The starting design is a nanobody set against glucose-1-phosphate adenylyltransferase from Chloroflexota.

Target sequence: MQLTNAADLLALNRHYLTTGGDTPQLAPRTVGQHTHLITPLRIEEGTTIGPGCVIGPRVYIERNCRIGADVLIKDAVILRDTVIEDGKQVVGEVVS

Starting nanobody: EVQLVESGGGLVQAGGSLRLSCVASGIIIKNRRMAWYRQPPGNERDWVATIAGDTTVEADSVKGRFTVSRDNAKNTLYLQMNSLEPEDTATYYCWDKKLDIWGQGTLVTVSS

A model of the two together, with the target as the first chain:
Amino acid sequence: MQLTNAADLLALNRHYLTTGGDTPQLAPRTVGQHTHLITPLRIEEGTTIGPGCVIGPRVYIERNCRIGADVLIKDAVILRDTVIEDGKQVVGEVVS
Amino acid sequence: EVQLVESGGGLVQAGGSLRLSCVASGIIIKNRRMAWYRQPPGNERDWVATIAGDTTVEADSVKGRFTVSRDNAKNTLYLQMNSLEPEDTATYYCWDKKLDIWGQGTLVTVSS
Repeated sequence: MQLTNAADLLALNRHYLTTGGDTPQLAPRTVGQHTHLITPLRIEEGTTIGPGCVIGPRVYIERNCRIGADVLIKDAVILRDTVIEDGKQVVGEVVS
Repeated sequence: EVQLVESGGGLVQAGGSLRLSCVASGIIIKNRRMAWYRQPPGNERDWVATIAGDTTVEADSVKGRFTVSRDNAKNTLYLQMNSLEPEDTATYYCWDKKLDIWGQGTLVTVSS
């Protein structure tokens, strides 16, 4: 598989997270109140997640991202050092 | 004025199904971010499922068994609950994110 575009990354992410079983890799620096995390899901170190979010299933958030309040993320890859503003909905995307 | 009214709860045997309704008045629920929560007896309120626009997400504890949906013509949010287990016993609440309002709740009791 060549990883040359967003569609390829999304497909690889879904495959990797699905075959990795039910053990989420959750290393966020902070997670705000009333945020819901749905497996399969991976969140790398250094990432902060605001309150009121819904994250997952099939989401991979790389290191040092800043996820605001009330964000919905599903079927997505968030690349390192990305800021997602409050209230955003990220579905089926790779964001950088 | 703005009200969310849940209905459809009741007593059901394990393995059974129920469909809960949340009828909204005073707002149009199309495209709104809304959710179902449940409060088991003696416990805190737990998130069950969210709908936002056309996107739905269900909690891991109910994934594959519960489905949230919306009928815009009836201004009604639904929770289809299948393969019910005694652990699903709770009062179920409908919630609107923007206004932070709740319905009165509808009791679901699942017997083994």

Residues are numbered sequentially along each chain, not by an antibody scheme. Every structure here is computed, and each change in binding reflects how a prediction model rates the variant's interface, with nothing measured.

The nanobody sits across a patch of strands and loops. From its framework, Trp47 rests on the target's His36, Ile38 and Val54, Tyr37 hydrogen-bonds to His36, and Asp60 and Lys63 hydrogen-bond to Thr39. In CDR2, Thr55 hydrogen-bonds to the target's Gln89, the backbone of Thr56 bonds to Lys74, and Val57 lies against Ile38 and Val54. Arg33 in CDR1 reaches the target backbone at Gly52 and Asp70, while Lys97 in CDR3 forms a salt bridge with Asp70.

Q: What happens when the nanobody takes Arg33Asn and Thr50Ala together?

A: The variant is predicted to bind far worse, and the model cannot place it reliably. Asparagine is probably too short to make Arg33's hydrogen bonds to the target backbone at Gly52 and Asp70. Thr50, in CDR2, only grazed the target's Val54, but its share of the loss cannot be separated out.

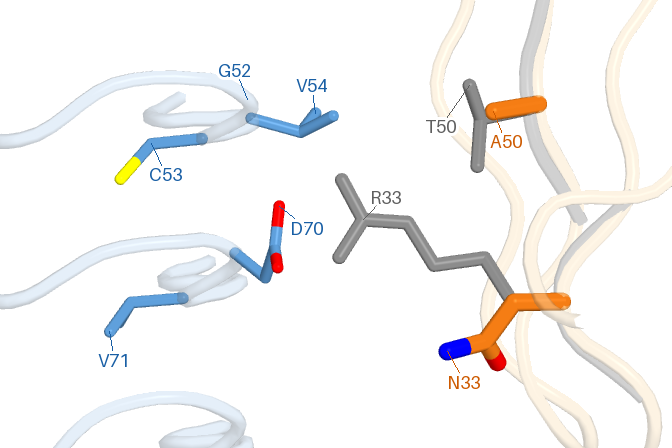
Arg33Asn and Thr50Ala laid onto the earlier pose near the target's Gly52, Val54 and Asp70, with old side chains gray, new ones orange and target residues blue. These views use one predicted model apiece and draw its polar contacts as dashes; the description keeps to bonds found in a majority of the models.

Q: How does Glu58Phe in CDR2 fare?

A: It is predicted to weaken binding sharply. Like the glutamate, the phenylalanine only brushes the target's Ile38, so the ring gains nothing obvious. Elsewhere, the nanobody's Tyr37 loses its hydrogen bond to the target's His36, though that may not explain so large a drop.

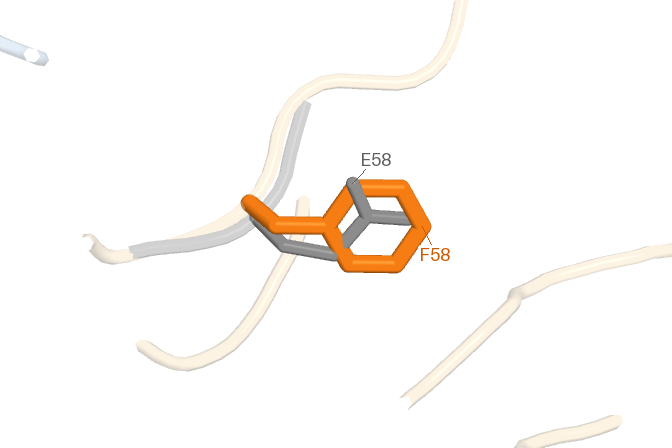
Glu58Phe, with no target residue close enough to be drawn.

Q: What about Arg33Ile with Lys97Tyr?

A: Predicted binding is much worse, with no dependable pose. The pair removes both positive charges beside the target's Asp70. Isoleucine cannot replace the arginine's hydrogen bonds and tyrosine cannot form the lysine's salt bridge, so either could be responsible.

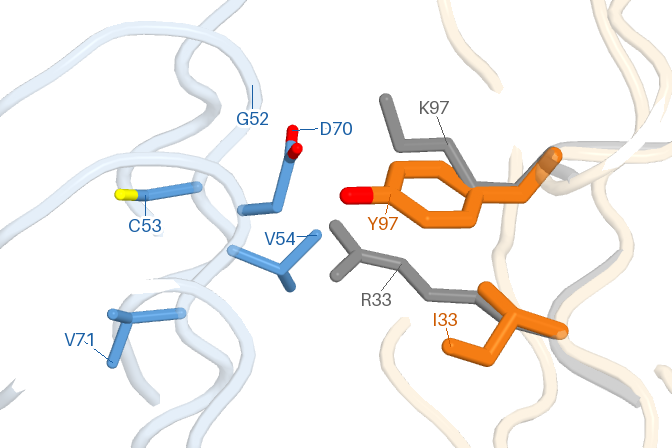
Lys97Tyr and Arg33Ile laid onto the earlier pose, near the target's Gly52, Val54 and Asp70.

Q: And Arg33His with Thr55Arg?

A: This pair is also predicted to bind far worse, and its position on the target is uncertain. Histidine has less reach than the arginine that bonded to the target's Gly52 and Asp70. Meanwhile, a long, charged side chain replaces the threonine that bonded to Gln89, close to the target's positive Lys74.

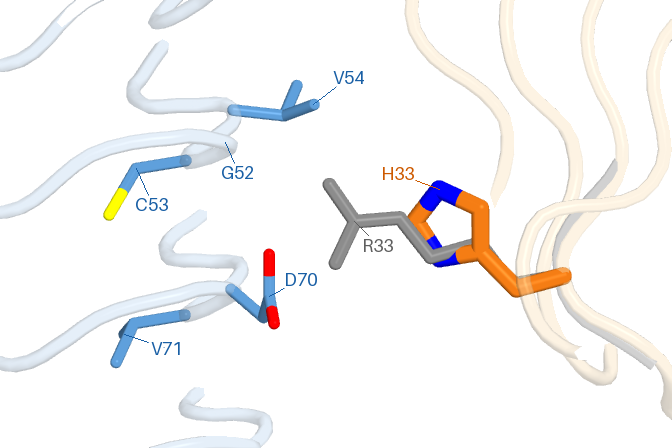
Arg33His laid onto the earlier pose, near the target's Gly52, Val54 and Asp70.

Q: What do Thr55Asn and Val57Lys do to CDR2?

A: Together they are predicted to weaken binding greatly, leaving no trustworthy pose. Val57 lay against the target's hydrophobic Ile38 and Val54, probably a poor setting for a charge. Asparagine may also disturb the bond Thr55 made to the target's Gln89. The starting design remains the best so far.

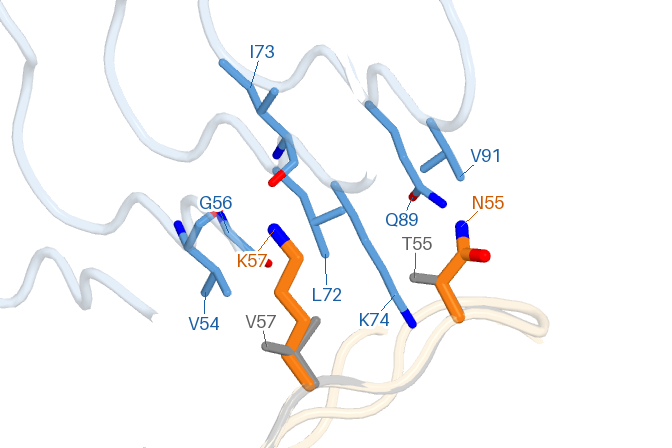
Val57Lys and Thr55Asn laid onto the earlier pose, near the target's Val54, Leu72, Lys74 and Gln89.

Q: How do Ala52Ser and Val57Ile compare with the start?

A: The variant is predicted to bind better. Ala52 only skimmed the target's Leu72 and Gln89, whereas serine's hydroxyl hydrogen-bonds to Gln89. Isoleucine keeps valine's contacts with the target's Ile38 and Val54 and extends to Leu72 and Lys74. Either could supply the gain, and both carry forward in the best design so far.

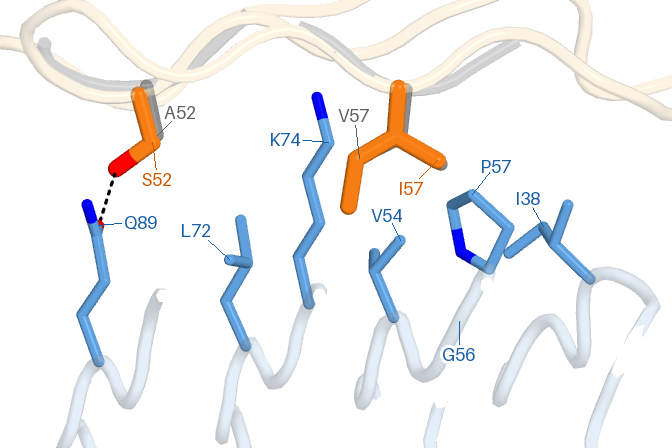
Val57Ile and Ala52Ser with the target's Ile38, Val54, Leu72, Lys74 and Gln89.

Q: On that design, what is the effect of Thr55Ser?

A: Binding is predicted to be far weaker. Threonine hydrogen-bonded to the target's Gln89, while serine makes only glancing contact with Gln89 and Val91. Since serine keeps the hydroxyl and lacks only a methyl group, the branched shape may be what seats this residue.

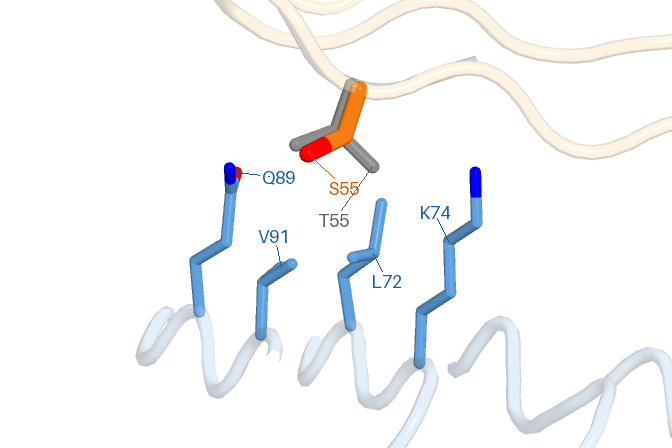
Thr55Ser with the target's Leu72, Lys74, Gln89 and Val91.

Q: What does Arg33Asn do by itself?

A: It is predicted to bind worse than the best design so far. The bonds to the target backbone at Gly52 and Asp70 disappear, and asparagine finds no lasting contact. The nanobody's Lys97 picks up a bond to the target's Gly52 backbone, apparently without making up the loss.

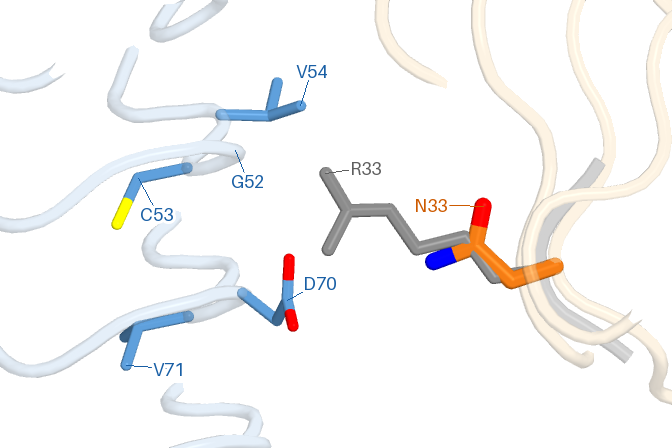
Arg33Asn with the target's Gly52, Val54 and Asp70.

Q: And Arg33Trp?

A: Tryptophan is predicted to strengthen binding. It gives up arginine's backbone bonds and lays its broad ring against the target's Val54, Asp70, Val71 and Leu72. The nanobody's Lys97 again bonds to the target's Gly52, while Thr55 loses its bond to Gln89. Position 33 seems to need substantial contact more than a charge. Trp33 joins the best design so far.

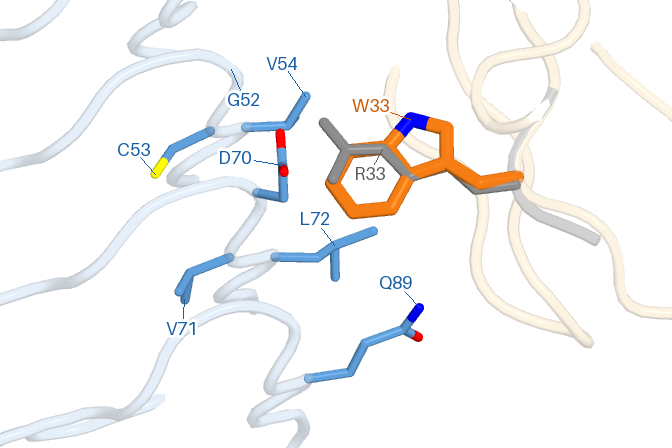
Arg33Trp with the target's Gly52, Val54, Asp70, Val71 and Leu72.

Q: How does Ser52Ile turn out?

A: The model predicts much worse binding. Isoleucine trades serine's hydrogen bond to the target's Gln89 for nonpolar contact with Leu72 and Gln89. Its branching close to the backbone may fit awkwardly here, but the contacts alone do not account for the size of the loss.

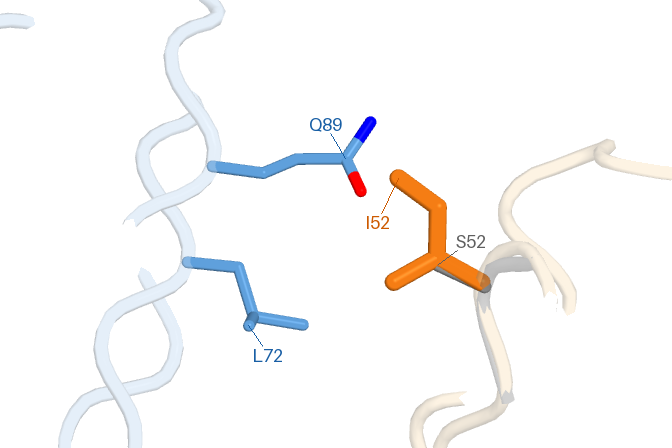
Ser52Ile with the target's Leu72 and Gln89.

Q: What follows from Thr56Val with Lys97His?

A: A large predicted loss of binding, and no reliable placement. Lys97 bonded to the target's Gly52 backbone and formed the salt bridge with Asp70, roles that a shorter, mostly neutral histidine is unlikely to fill. Thr56 bonded to the target's Lys74 through its backbone, which valine retains, although valine could still alter the loop.

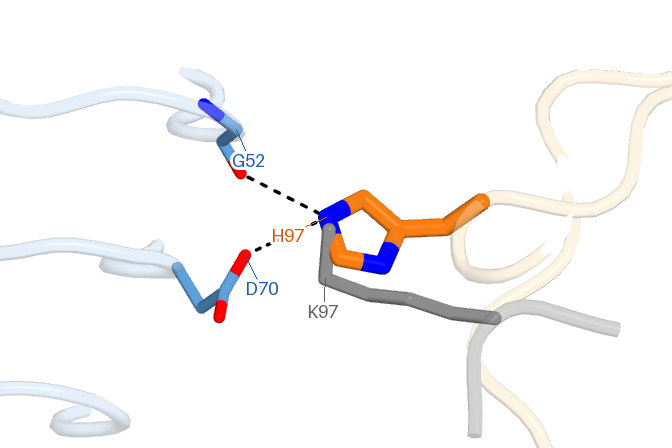
Lys97His with the target's Gly52 and Asp70.

Q: What does Ile57Tyr change?

A: Predicted binding stays about the same. Tyrosine keeps the contacts with the target's Ile38, Val54, Leu72 and Lys74 and adds a hydrogen bond to Gln89. However, the nanobody's Trp33 comes away from the target's Val54 and Val71, and Lys97 loses its bond to Gly52. The gains and losses appear to cancel, and Ile57 stays.

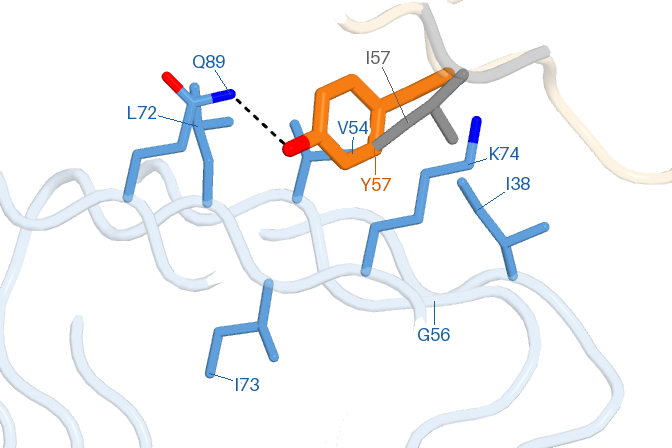
Ile57Tyr with the target's Ile38, Val54, Leu72, Lys74 and Gln89.

Q: What about Thr50Pro with Ser52Asp?

A: This variant is predicted to bind far worse, and the model settles on no clear pose. Thr50 lightly touched the target's Val54 and Leu72, and proline could distort the backbone leading into CDR2. Aspartate puts a charge near the target's Leu72, where serine bonded to Gln89. Either might be the cause.

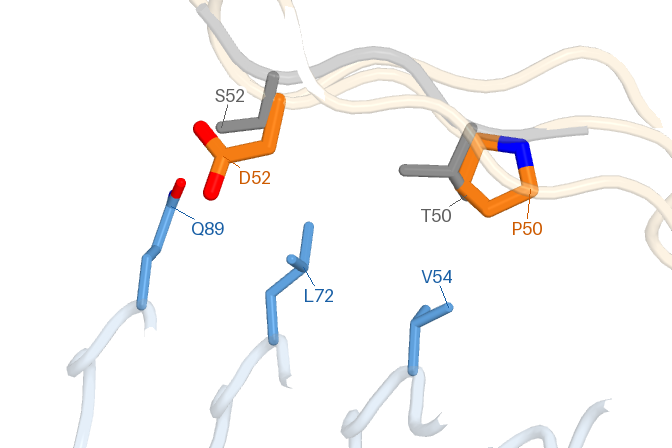
Ser52Asp and Thr50Pro laid onto the earlier pose, near the target's Val54, Leu72 and Gln89.

Q: How does Thr55Val fare together with Ile57Tyr?

A: The pair is predicted to bind better. Thr55 had been only skimming the target's Leu72, Lys74 and Val91, and valine, similar in shape but nonpolar, settles against Val91. Tyr57 brings the same Gln89 bond and the same losses at the nanobody's Trp33 and Lys97 as before. Because Ile57Tyr alone was neutral, valine appears to make the difference, at least alongside tyrosine. Both enter the best design so far.

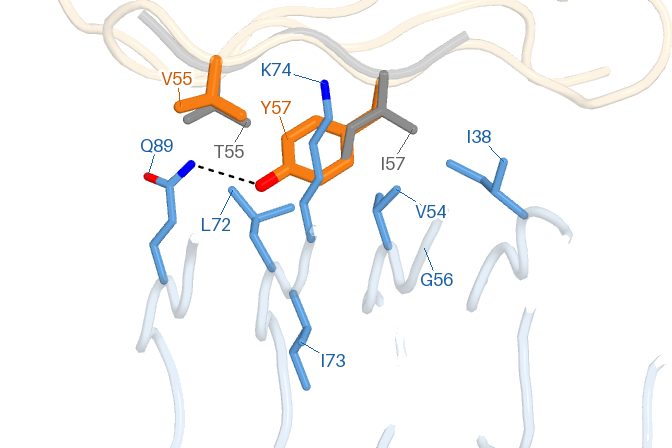
Ile57Tyr and Thr55Val with the target's Ile38, Val54, Leu72, Lys74 and Gln89.

Q: What is the effect of Ser52Tyr?

A: There is little change in predicted binding. Serine's hydrogen bond gives way to a ring lying against the target's Leu72 and Gln89, and the nanobody's Val55 gains contact with Gln89. So that bond is dispensable in this design, perhaps because Tyr57 also bonds to Gln89. Ser52 stays.

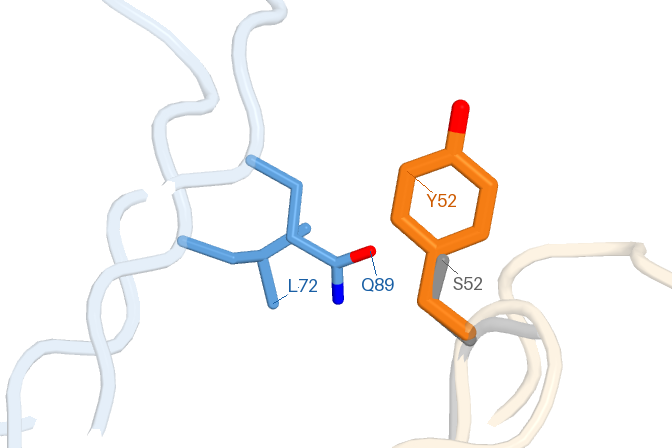
Ser52Tyr with the target's Leu72 and Gln89.

Q: And Thr56Asp with Lys97Ser?

A: They are predicted to weaken binding severely, with no convincing pose. Serine cannot form Lys97's salt bridge to the target's Asp70, and aspartate adds a charge where Thr56's backbone bonded to the target's Lys74. The two effects cannot be told apart.

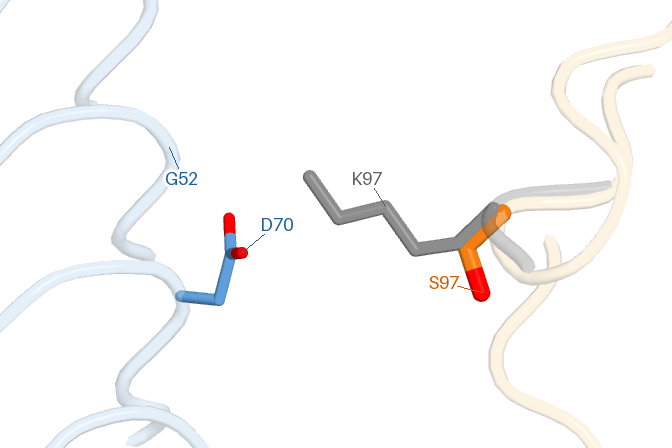
Lys97Ser laid onto the earlier pose, near the target's Gly52 and Asp70.

The best design overall carries Arg33Trp, Ala52Ser, Thr55Val and Val57Tyr. It is predicted to bind far better than the start, and the model is confident about its interface.

Final nanobody: EVQLVESGGGLVQAGGSLRLSCVASGIIIKNRWMAWYRQPPGNERDWVATISGDVTYEADSVKGRFTVSRDNAKNTLYLQMNSLEPEDTATYYCWDKKLDIWGQGTLVTVSS

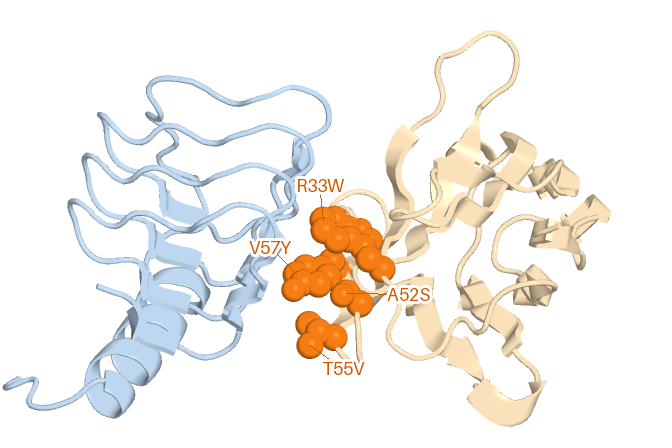
The final complex, with the target pale blue, the nanobody pale orange and side chains that differ from the start as orange spheres.

The predictions favor a binder that covers the target's Ile38, Val54, Leu72 and Val91 with hydrophobic and aromatic side chains. On this nanobody, that means tryptophan at 33 against the target's Asp70 and Leu72, and isoleucine or tyrosine at 57. Position 55 suits a small branched residue, with valine preferred alongside Tyr57. Serine at 52 bonds to the target's Gln89, and tyrosine is tolerated there.

The predictions also favor keeping the framework's Trp47 on the hydrophobic patch and Asp60 and Lys63 at the target's Thr39, though none of these was varied. Thr56's backbone bond to the target's Lys74 and Lys97's salt bridge to Asp70 look worth preserving too. Every variant that replaced either residue was predicted to bind far worse, although always with a second mutation present. The individual changes to avoid are asparagine at 33, isoleucine at 52, serine at 55 and phenylalanine at 58. New charges in CDR2 are also suspect, but they were only tried in paired mutations.